# Editing a nanobody against ArdR

A histidine sits on a short helix of the bacterial antirestriction protein ArdR, with a tryptophan beside it and an exposed strand nearby. The nanobody (VHH) followed here began with its CDR3 loop laid along that strand and around the histidine. All structures and outcomes were computed rather than measured, so real binding may differ.

The target sequence: MQFKKKIADEFRQNERPDLKGGVVVIFENEVSGWMNELRDPQHWEPGCVAIDENNKMWLAVGGNPYDGAMEWRKIPEARIARK

The starting nanobody: QVQLQESGGGLVQAGGSLRLSCAASGSTSSIGSAGWYRQAPGKEREFVAGITDGGSTNYADSVKGRFTISRDNAKNTVYLQMNSLKPEDTAVYYCAVTLADYVIKSVTYERHYSYWGQGTQVTVSS

In silico complex, binder last:
Amino acid sequence: MQFKKKIADEFRQNERPDLKGGVVVIFENEVSGWMNELRDPQHWEPGCVAIDENNKMWLAVGGNPYDGAMEWRKIPEARIARK
Amino acid sequence: QVQLQESGGGLVQAGGSLRLSCAASGSTSSIGSAGWYRQAPGKEREFVAGITDGGSTNYADSVKGRFTISRDNAKNTVYLQMNSLKPEDTAVYYCAVTLADYVIKSVTYERHYSYWGQGTQVTVSS
């Protein structure tokens, strides 16, 4: 979703410009955290989206909210306007 | 590998104070976020206090105003100052941390922490 890109960009630019690379993790349009690389799906609630600096996205799937997700599943890149 | 060493537990009378410490070693990375959890006999482990890498804190309602979480980044150590202790605070207290390469916004969920101490006993006598 383009809202998730905006949320991630605002986090990287305004809140934590010190954190380079990695993925911003978003749940229901709020930042839940950041990791230096995509890992540990079990630490995140199913439905979280991880987004890297190149706007690649992964969805946390499987498991449950208490134990966390079972895997990160890549979301096909959205066809947003490329200029 | 990260190893956590908890200290400062013991026996104290009601109304007393203890300061728990949790020192991280074995890695060049500093502590990111940290939390303290406790488990009394026959009960589930519960959140006590947490602190983000930016210094924001959160406390369980049962300890607000009595307990203070803090950190010393130079020593890679997290503290829990426990004042006005009550018998119901009796439990094994566990320190849990992330490293700086892993940032969380909510410090209350156990599943976010990769590293856990062995626990230190706090006993508050009436």

Residues are numbered sequentially along each chain, with no antibody numbering scheme. Every edit was made to the binder, and each variant was built on and compared with the baseline, the best design up to that point.

## 1. D53T

Bearing D53T, the binder was predicted to bind ArdR much less strongly. D53, in CDR2, had formed a salt bridge with the target's R16, which a neutral threonine cannot do. The variant had no reliable bound structure, suggesting that this charge pair helped to position the nanobody.

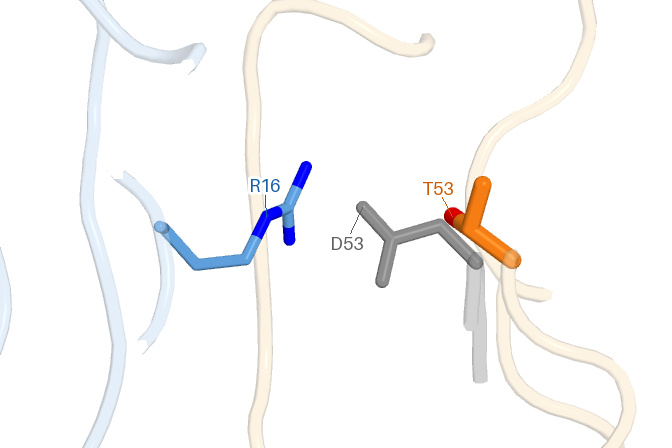
D53T near the target's R16, with the old side chain in gray, the new one in orange and target residues in blue. Here and below, any dashes link polar atoms that lie close in one sampled model; some don't hold up in repeat predictions, and the text doesn't count them.

## 2. S29L/S33A

Versus the baseline, S29L/S33A was expected to bind better. Both edits replaced CDR1 serines with nonpolar residues, and neither position made lasting contact with ArdR before or after. An effect on loop shape was possible, but the contacts offered no explanation and neither edit could be credited alone. The pair was carried forward.

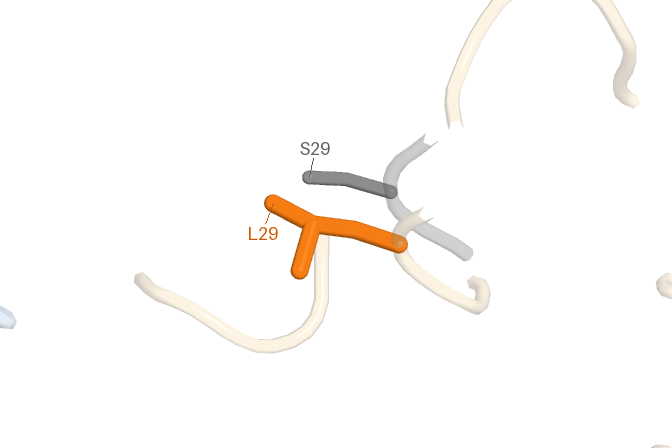
S29L, with no target residue near enough to draw.

## 3. V103A/I104F

In silico, the affinity of V103A/I104F was on par with the baseline. In CDR3, A103 kept valine's backbone hydrogen bond and packing with the target's W34 but no longer reached L19. F104 settled against the target's H43 and W44, whereas isoleucine had only brushed the surface.

Nearby hydrogen bonds shifted too: the binder's Y102 traded H43 for R39 and D40, S114 gained a bond to H43, H112 lost its own, and D101 lost one to R39. Gains and losses may have cancelled, and the baseline stayed.

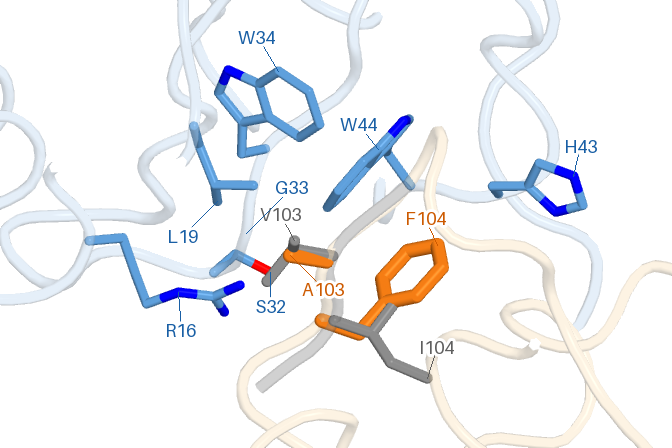
V103A/I104F among target residues including L19, W34, H43 and W44.

## 4. R111Y/S114N

With R111Y/S114N, modelled binding weakened. R111, in CDR3, had rested on the target's H43 and hydrogen-bonded to the backbones of H43 and P65. Tyrosine kept a bond to P65, bonded to H43 through its own backbone instead, and spread onto W44, P65, Y66 and G68. N114 leaned on H43 more than serine had. The broader contact brought no benefit, though the two edits could not be separated.

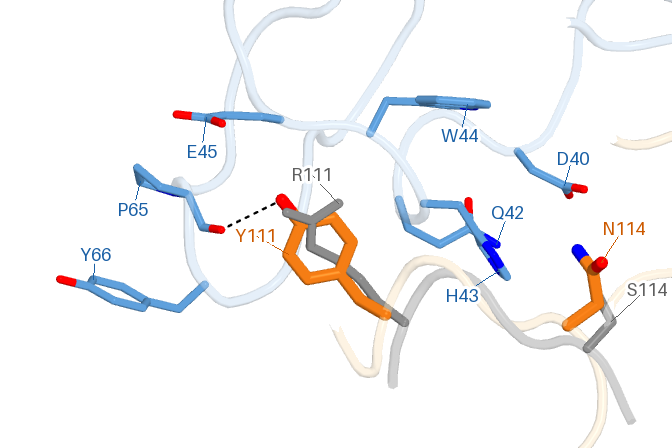
R111Y/S114N beside target residues including H43, W44, P65 and Y66.

## 5. T28S

T28S was predicted to bind about as well as the baseline. The edit removed a methyl group from a CDR1 position where neither residue consistently touched ArdR, so little change was unsurprising. T28 was retained.

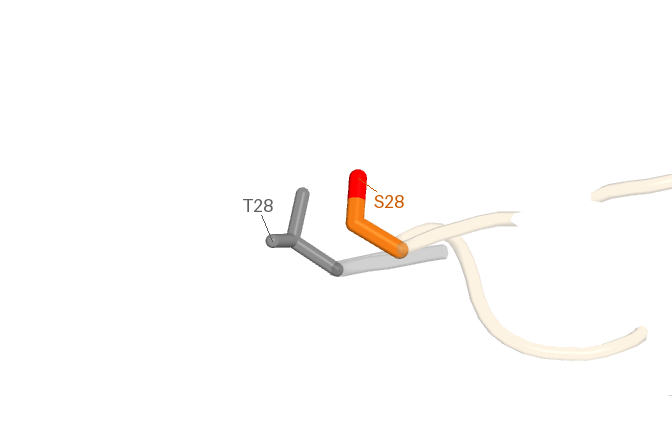
T28S, with no target residue within drawing range.

## 6. R111W

The computed affinity of R111W declined relative to the baseline. Tryptophan covered the target's H43, W44, E45 and Y66 and hydrogen-bonded to the backbones of P65 and Y66, while the binder's H112 picked up packing on W44. Arginine's bond to the H43 backbone was gone, however.

Both aromatic replacements had now touched more of the target in variants that fared worse. A flexible, positive side chain probably suited this patch of backbone carbonyls, close to the acidic E45, better than a rigid ring.

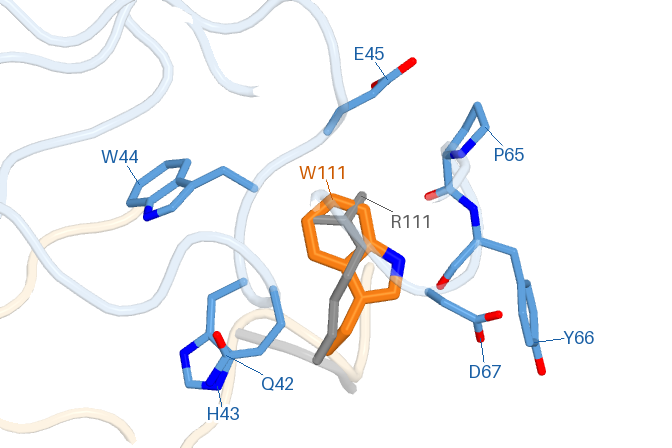
R111W against target residues including H43, W44, E45, P65 and Y66.

## 7. G54R

Carrying G54R, the binder was expected to hold ArdR more strongly. Glycine had made no lasting contact from this CDR2 position. Arginine lay against the target's R16, and over in CDR3, H112 gained packing on W44.

Bringing two positive charges together looks unfavorable, but arginines can stack, especially with an acid nearby. The binder's D53 may have softened the repulsion enough for the added contact to pay off. This variant became the baseline.

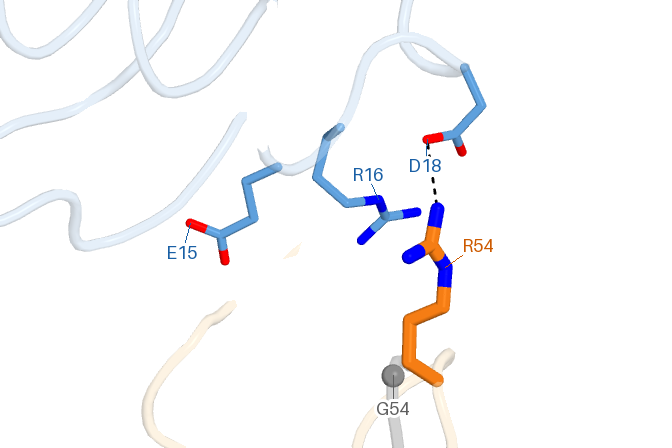
G54R near the target's E15, R16 and D18.

## 8. D101Y

Against the new baseline, D101Y was predicted to bind far worse. In CDR3, D101 had held the target's R39 through a salt bridge and a hydrogen bond from its backbone. Tyrosine preserved the backbone pairing and packing with N36 but merely rested against R39. The binder's R111 added a backbone hydrogen bond to H43, which evidently did not compensate. R39 appeared to need a negative partner more than an aromatic surface.

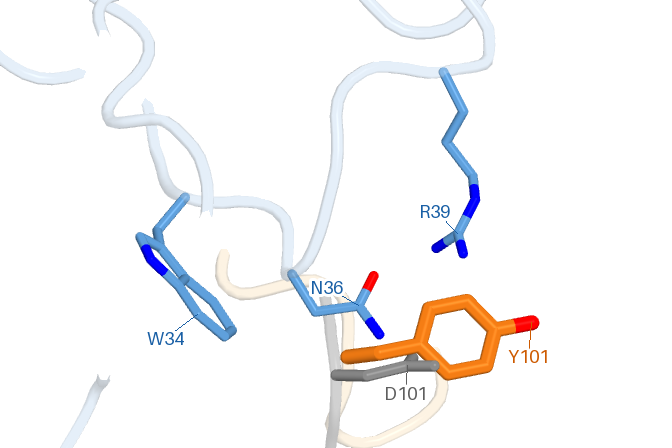
D101Y beside the target's W34, N36 and R39.

## 9. I104V/H112A

For I104V/H112A, modelled affinity fell below the baseline. V104 grazed the target's S32, G33 and W44 just as isoleucine had. The visible loss was at CDR3 position 112, where histidine had hydrogen-bonded to the target's H43 backbone and packed on W44, while alanine scarcely reached H43. The binder's Y102 gained a hydrogen bond to W44. The contacts pointed toward H112A as the cause, although this variant alone could not establish that.

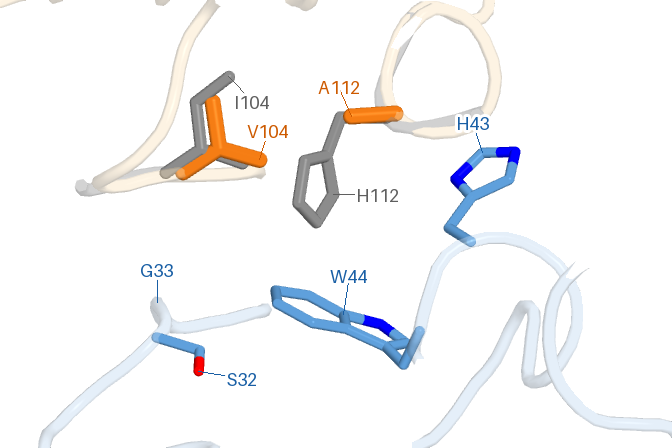
I104V/H112A with the target's S32, G33, H43 and W44.

## 10. A100W

With A100W, the binder was predicted to attach much less strongly. Alanine and tryptophan alike made only glancing contact with the target's W34, so the large ring added no real interface. Elsewhere in CDR3, Y102 gained packing on R39 and a hydrogen bond to W44, while H112 slipped off W44. These shifts hardly explained so large a drop; the bulk may have strained the loop.

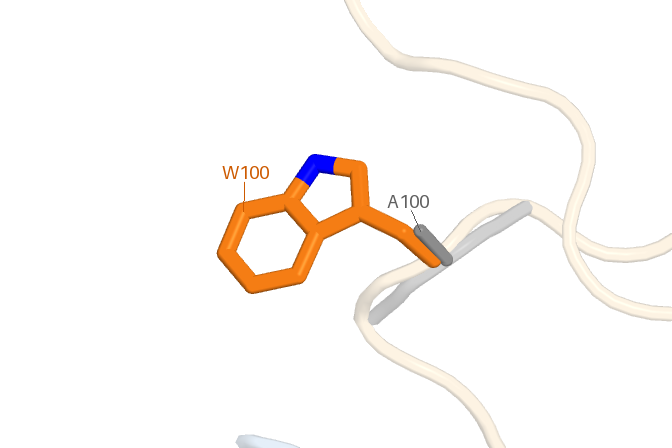
A100W, with no target residue close enough to show.

## 11. R54L/I104W

Versus the baseline, R54L/I104W was expected to bind far worse. L54 still lay against the target's R16, now without the like charge, and W104 reached H43 and W44. The binder's Y102 gained a hydrogen bond to D40, but Y102 and H112 lost theirs to H43, and D101 lost its backbone bond to R39.

The same bonds had vanished in V103A/I104F, suggesting that a ring at 104 displaced its neighbors. That variant had held level, however, so this drop could have come from the larger ring, the loss of R54, or both.

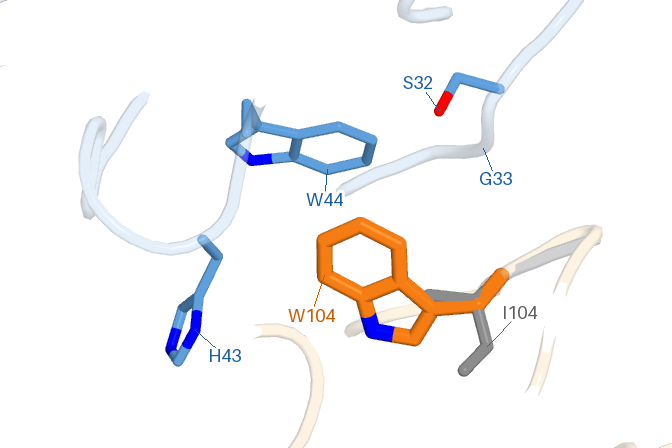
I104W beside the target's S32, G33, H43 and W44.

## 12. D53S/R111S

In silico, the affinity of D53S/R111S dropped sharply, and no trustworthy complex emerged. The serines removed both the acid that had paired with the target's R16 and the long side chain that had reached the H43 and P65 backbones. Given the result for D53T, losing D53 might have been enough, so the cost of R111S remained unknown.

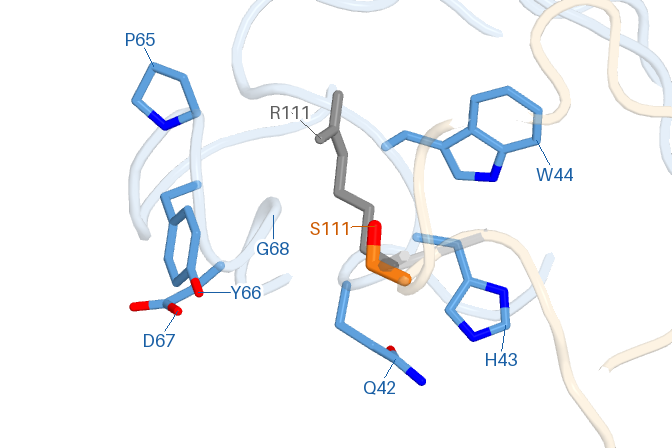
R111S with target residues including H43, W44, P65 and Y66.

## 13. I104V

Bearing I104V alone, the binder was predicted to bind more strongly. Valine, one carbon smaller, kept the same faint contact with the target's S32, G33 and W44, while the binder's R111 gained a hydrogen bond from its backbone to H43. The trim may have let CDR3 settle more comfortably.

Since I104V/H112A had lost ground against this same baseline, that decline could now be traced to H112A. I104V was carried forward.

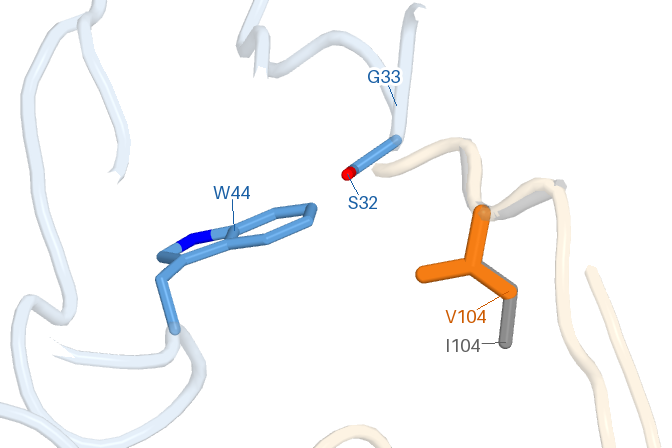
I104V next to the target's S32, G33 and W44.

## 14. K105H/H112F

K105H/H112F was modelled as binding far worse than the baseline. In CDR3, K105 had formed a salt bridge with the target's E15. Histidine lost it, despite keeping the packing on V31 and S32 and the backbone pairing with S32, and adding a hydrogen bond to the V31 backbone.

F112 packed on H43 and W44 but could not replace histidine's hydrogen bond to the H43 backbone. The binder's R111 gained a bond to the Y66 backbone. Each edit removed a polar interaction, and either could have driven the loss.

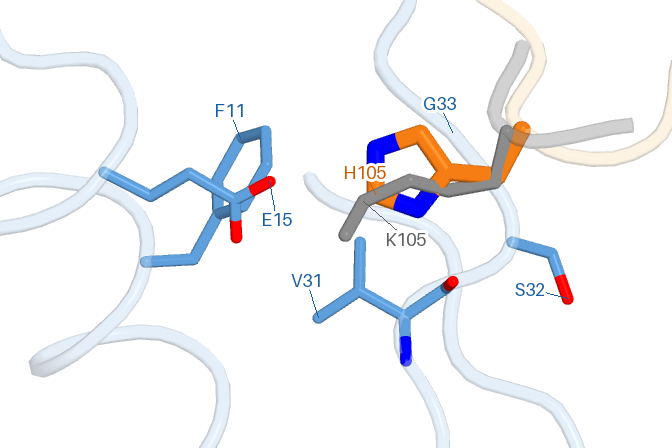
K105H among target residues including E15, V31 and S32.

## 15. D101Y/R111G

The computed affinity of D101Y/R111G fell steeply, and its placement on ArdR was too uncertain to read contacts from. The edits removed the charge facing the target's R39 and the side chain facing H43 and P65. D101Y had already been very costly alone, so little could be concluded about glycine at 111.

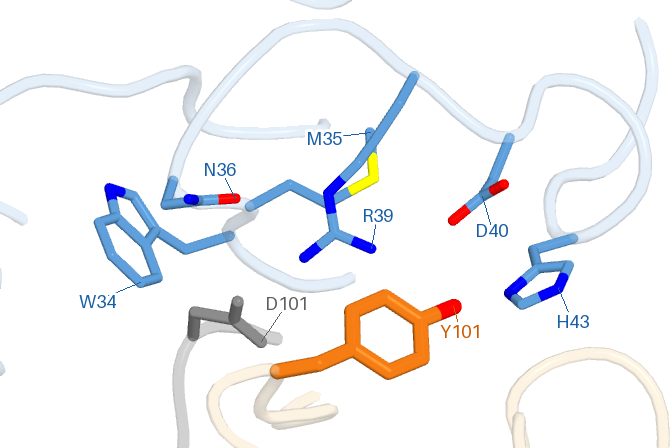
D101Y, with the variant laid onto the earlier design's pose, near target residues including N36 and R39.

## 16. V104I/K105I

With V104I/K105I, predicted binding was much weaker. I105 retained the packing on the target's V31 and S32 and the backbone pairing with S32, but had no charge to offer E15. Restoring I104 undid the previous improvement, and the binder's R111 lost its backbone bond to H43.

The reversal probably explained part of the drop. Still, both replacements of K105 had kept the strand pairing and lost the salt bridge in variants that fared badly, suggesting that the charge mattered.

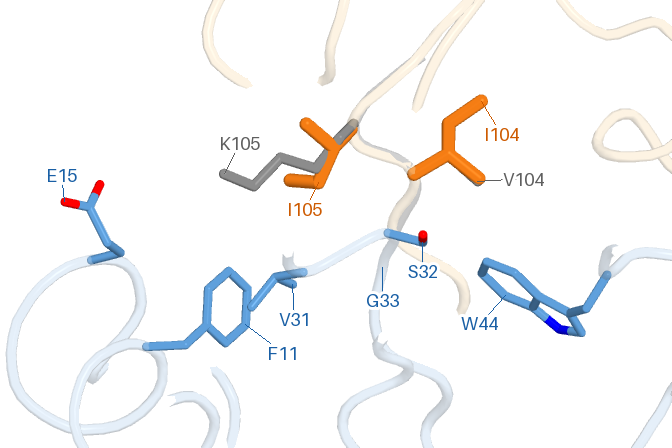
V104I/K105I beside target residues including E15, V31, S32 and W44.

## 17. Y102S

Versus the baseline, Y102S was expected to bind about equally well. This CDR3 tyrosine had packed on the target's M35, H43 and W44 and hydrogen-bonded to H43, whereas serine touched only M35. The binder's H112 also left W44, and R111 lost its bond to the H43 backbone.

In exchange, R111 formed a salt bridge with E45 and S114 hydrogen-bonded to H43, which may have made up the difference. The baseline kept Y102.

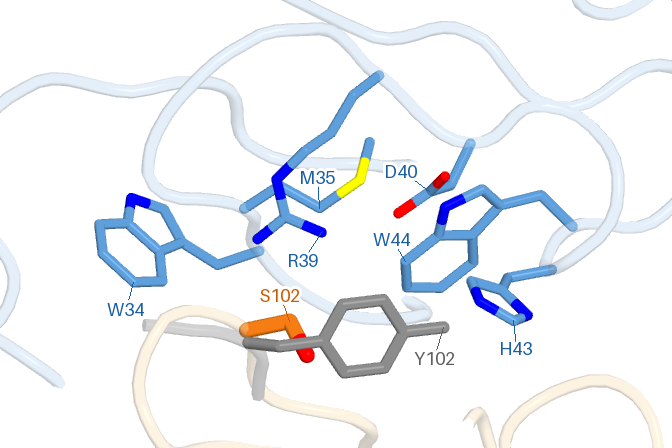
Y102S among target residues including M35, H43 and W44.

## The final design

The best design was the baseline established by variant 13, carrying S29L/S33A/G54R/I104V. It was predicted to bind far better than the starting nanobody, with a confidently modelled interface.

Its sequence: QVQLQESGGGLVQAGGSLRLSCAASGSTLSIGAAGWYRQAPGKEREFVAGITDRGSTNYADSVKGRFTISRDNAKNTVYLQMNSLKPEDTAVYYCAVTLADYVVKSVTYERHYSYWGQGTQVTVSS

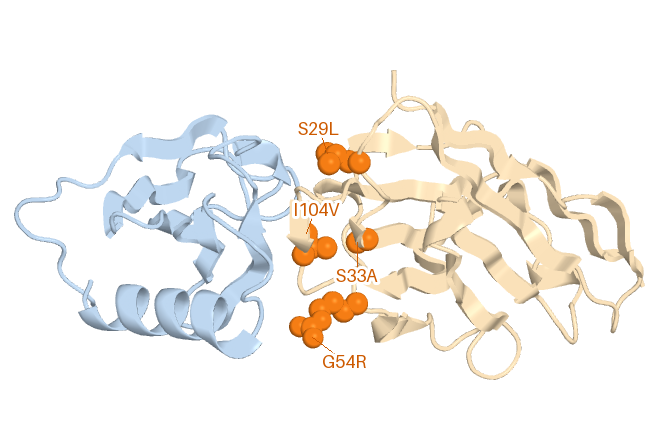
The final complex, with ArdR in pale blue, the binder in pale orange and side chains that differ from the start as orange spheres.

## What the predictions favor

The predictions favored matching ArdR's charges: binder D53 with target R16, D101 with R39, and K105 with E15. Single edits supported the two acids, while the case for lysine rested on paired edits. Beneath these side chains, binder positions 101, 103 and 105 paired backbone to backbone with the target's N36, W34 and S32.

Around the target's H43, the preference was for a long, positive R111 and an H112 able to both hydrogen-bond and pack. Arginine also suited binder position 54, despite facing R16. Valine beat isoleucine at 104, and alanine beat tryptophan at 100. The CDR1 pair L29 and A33 helped without any lasting target contact, while position 102 tolerated serine despite tyrosine's broad footprint.

The changes to avoid were neutralizing the salt bridges, cutting H112 back to alanine, and placing large rings at 100, 101 or 111. On this target, covering more surface did not reliably improve predicted binding.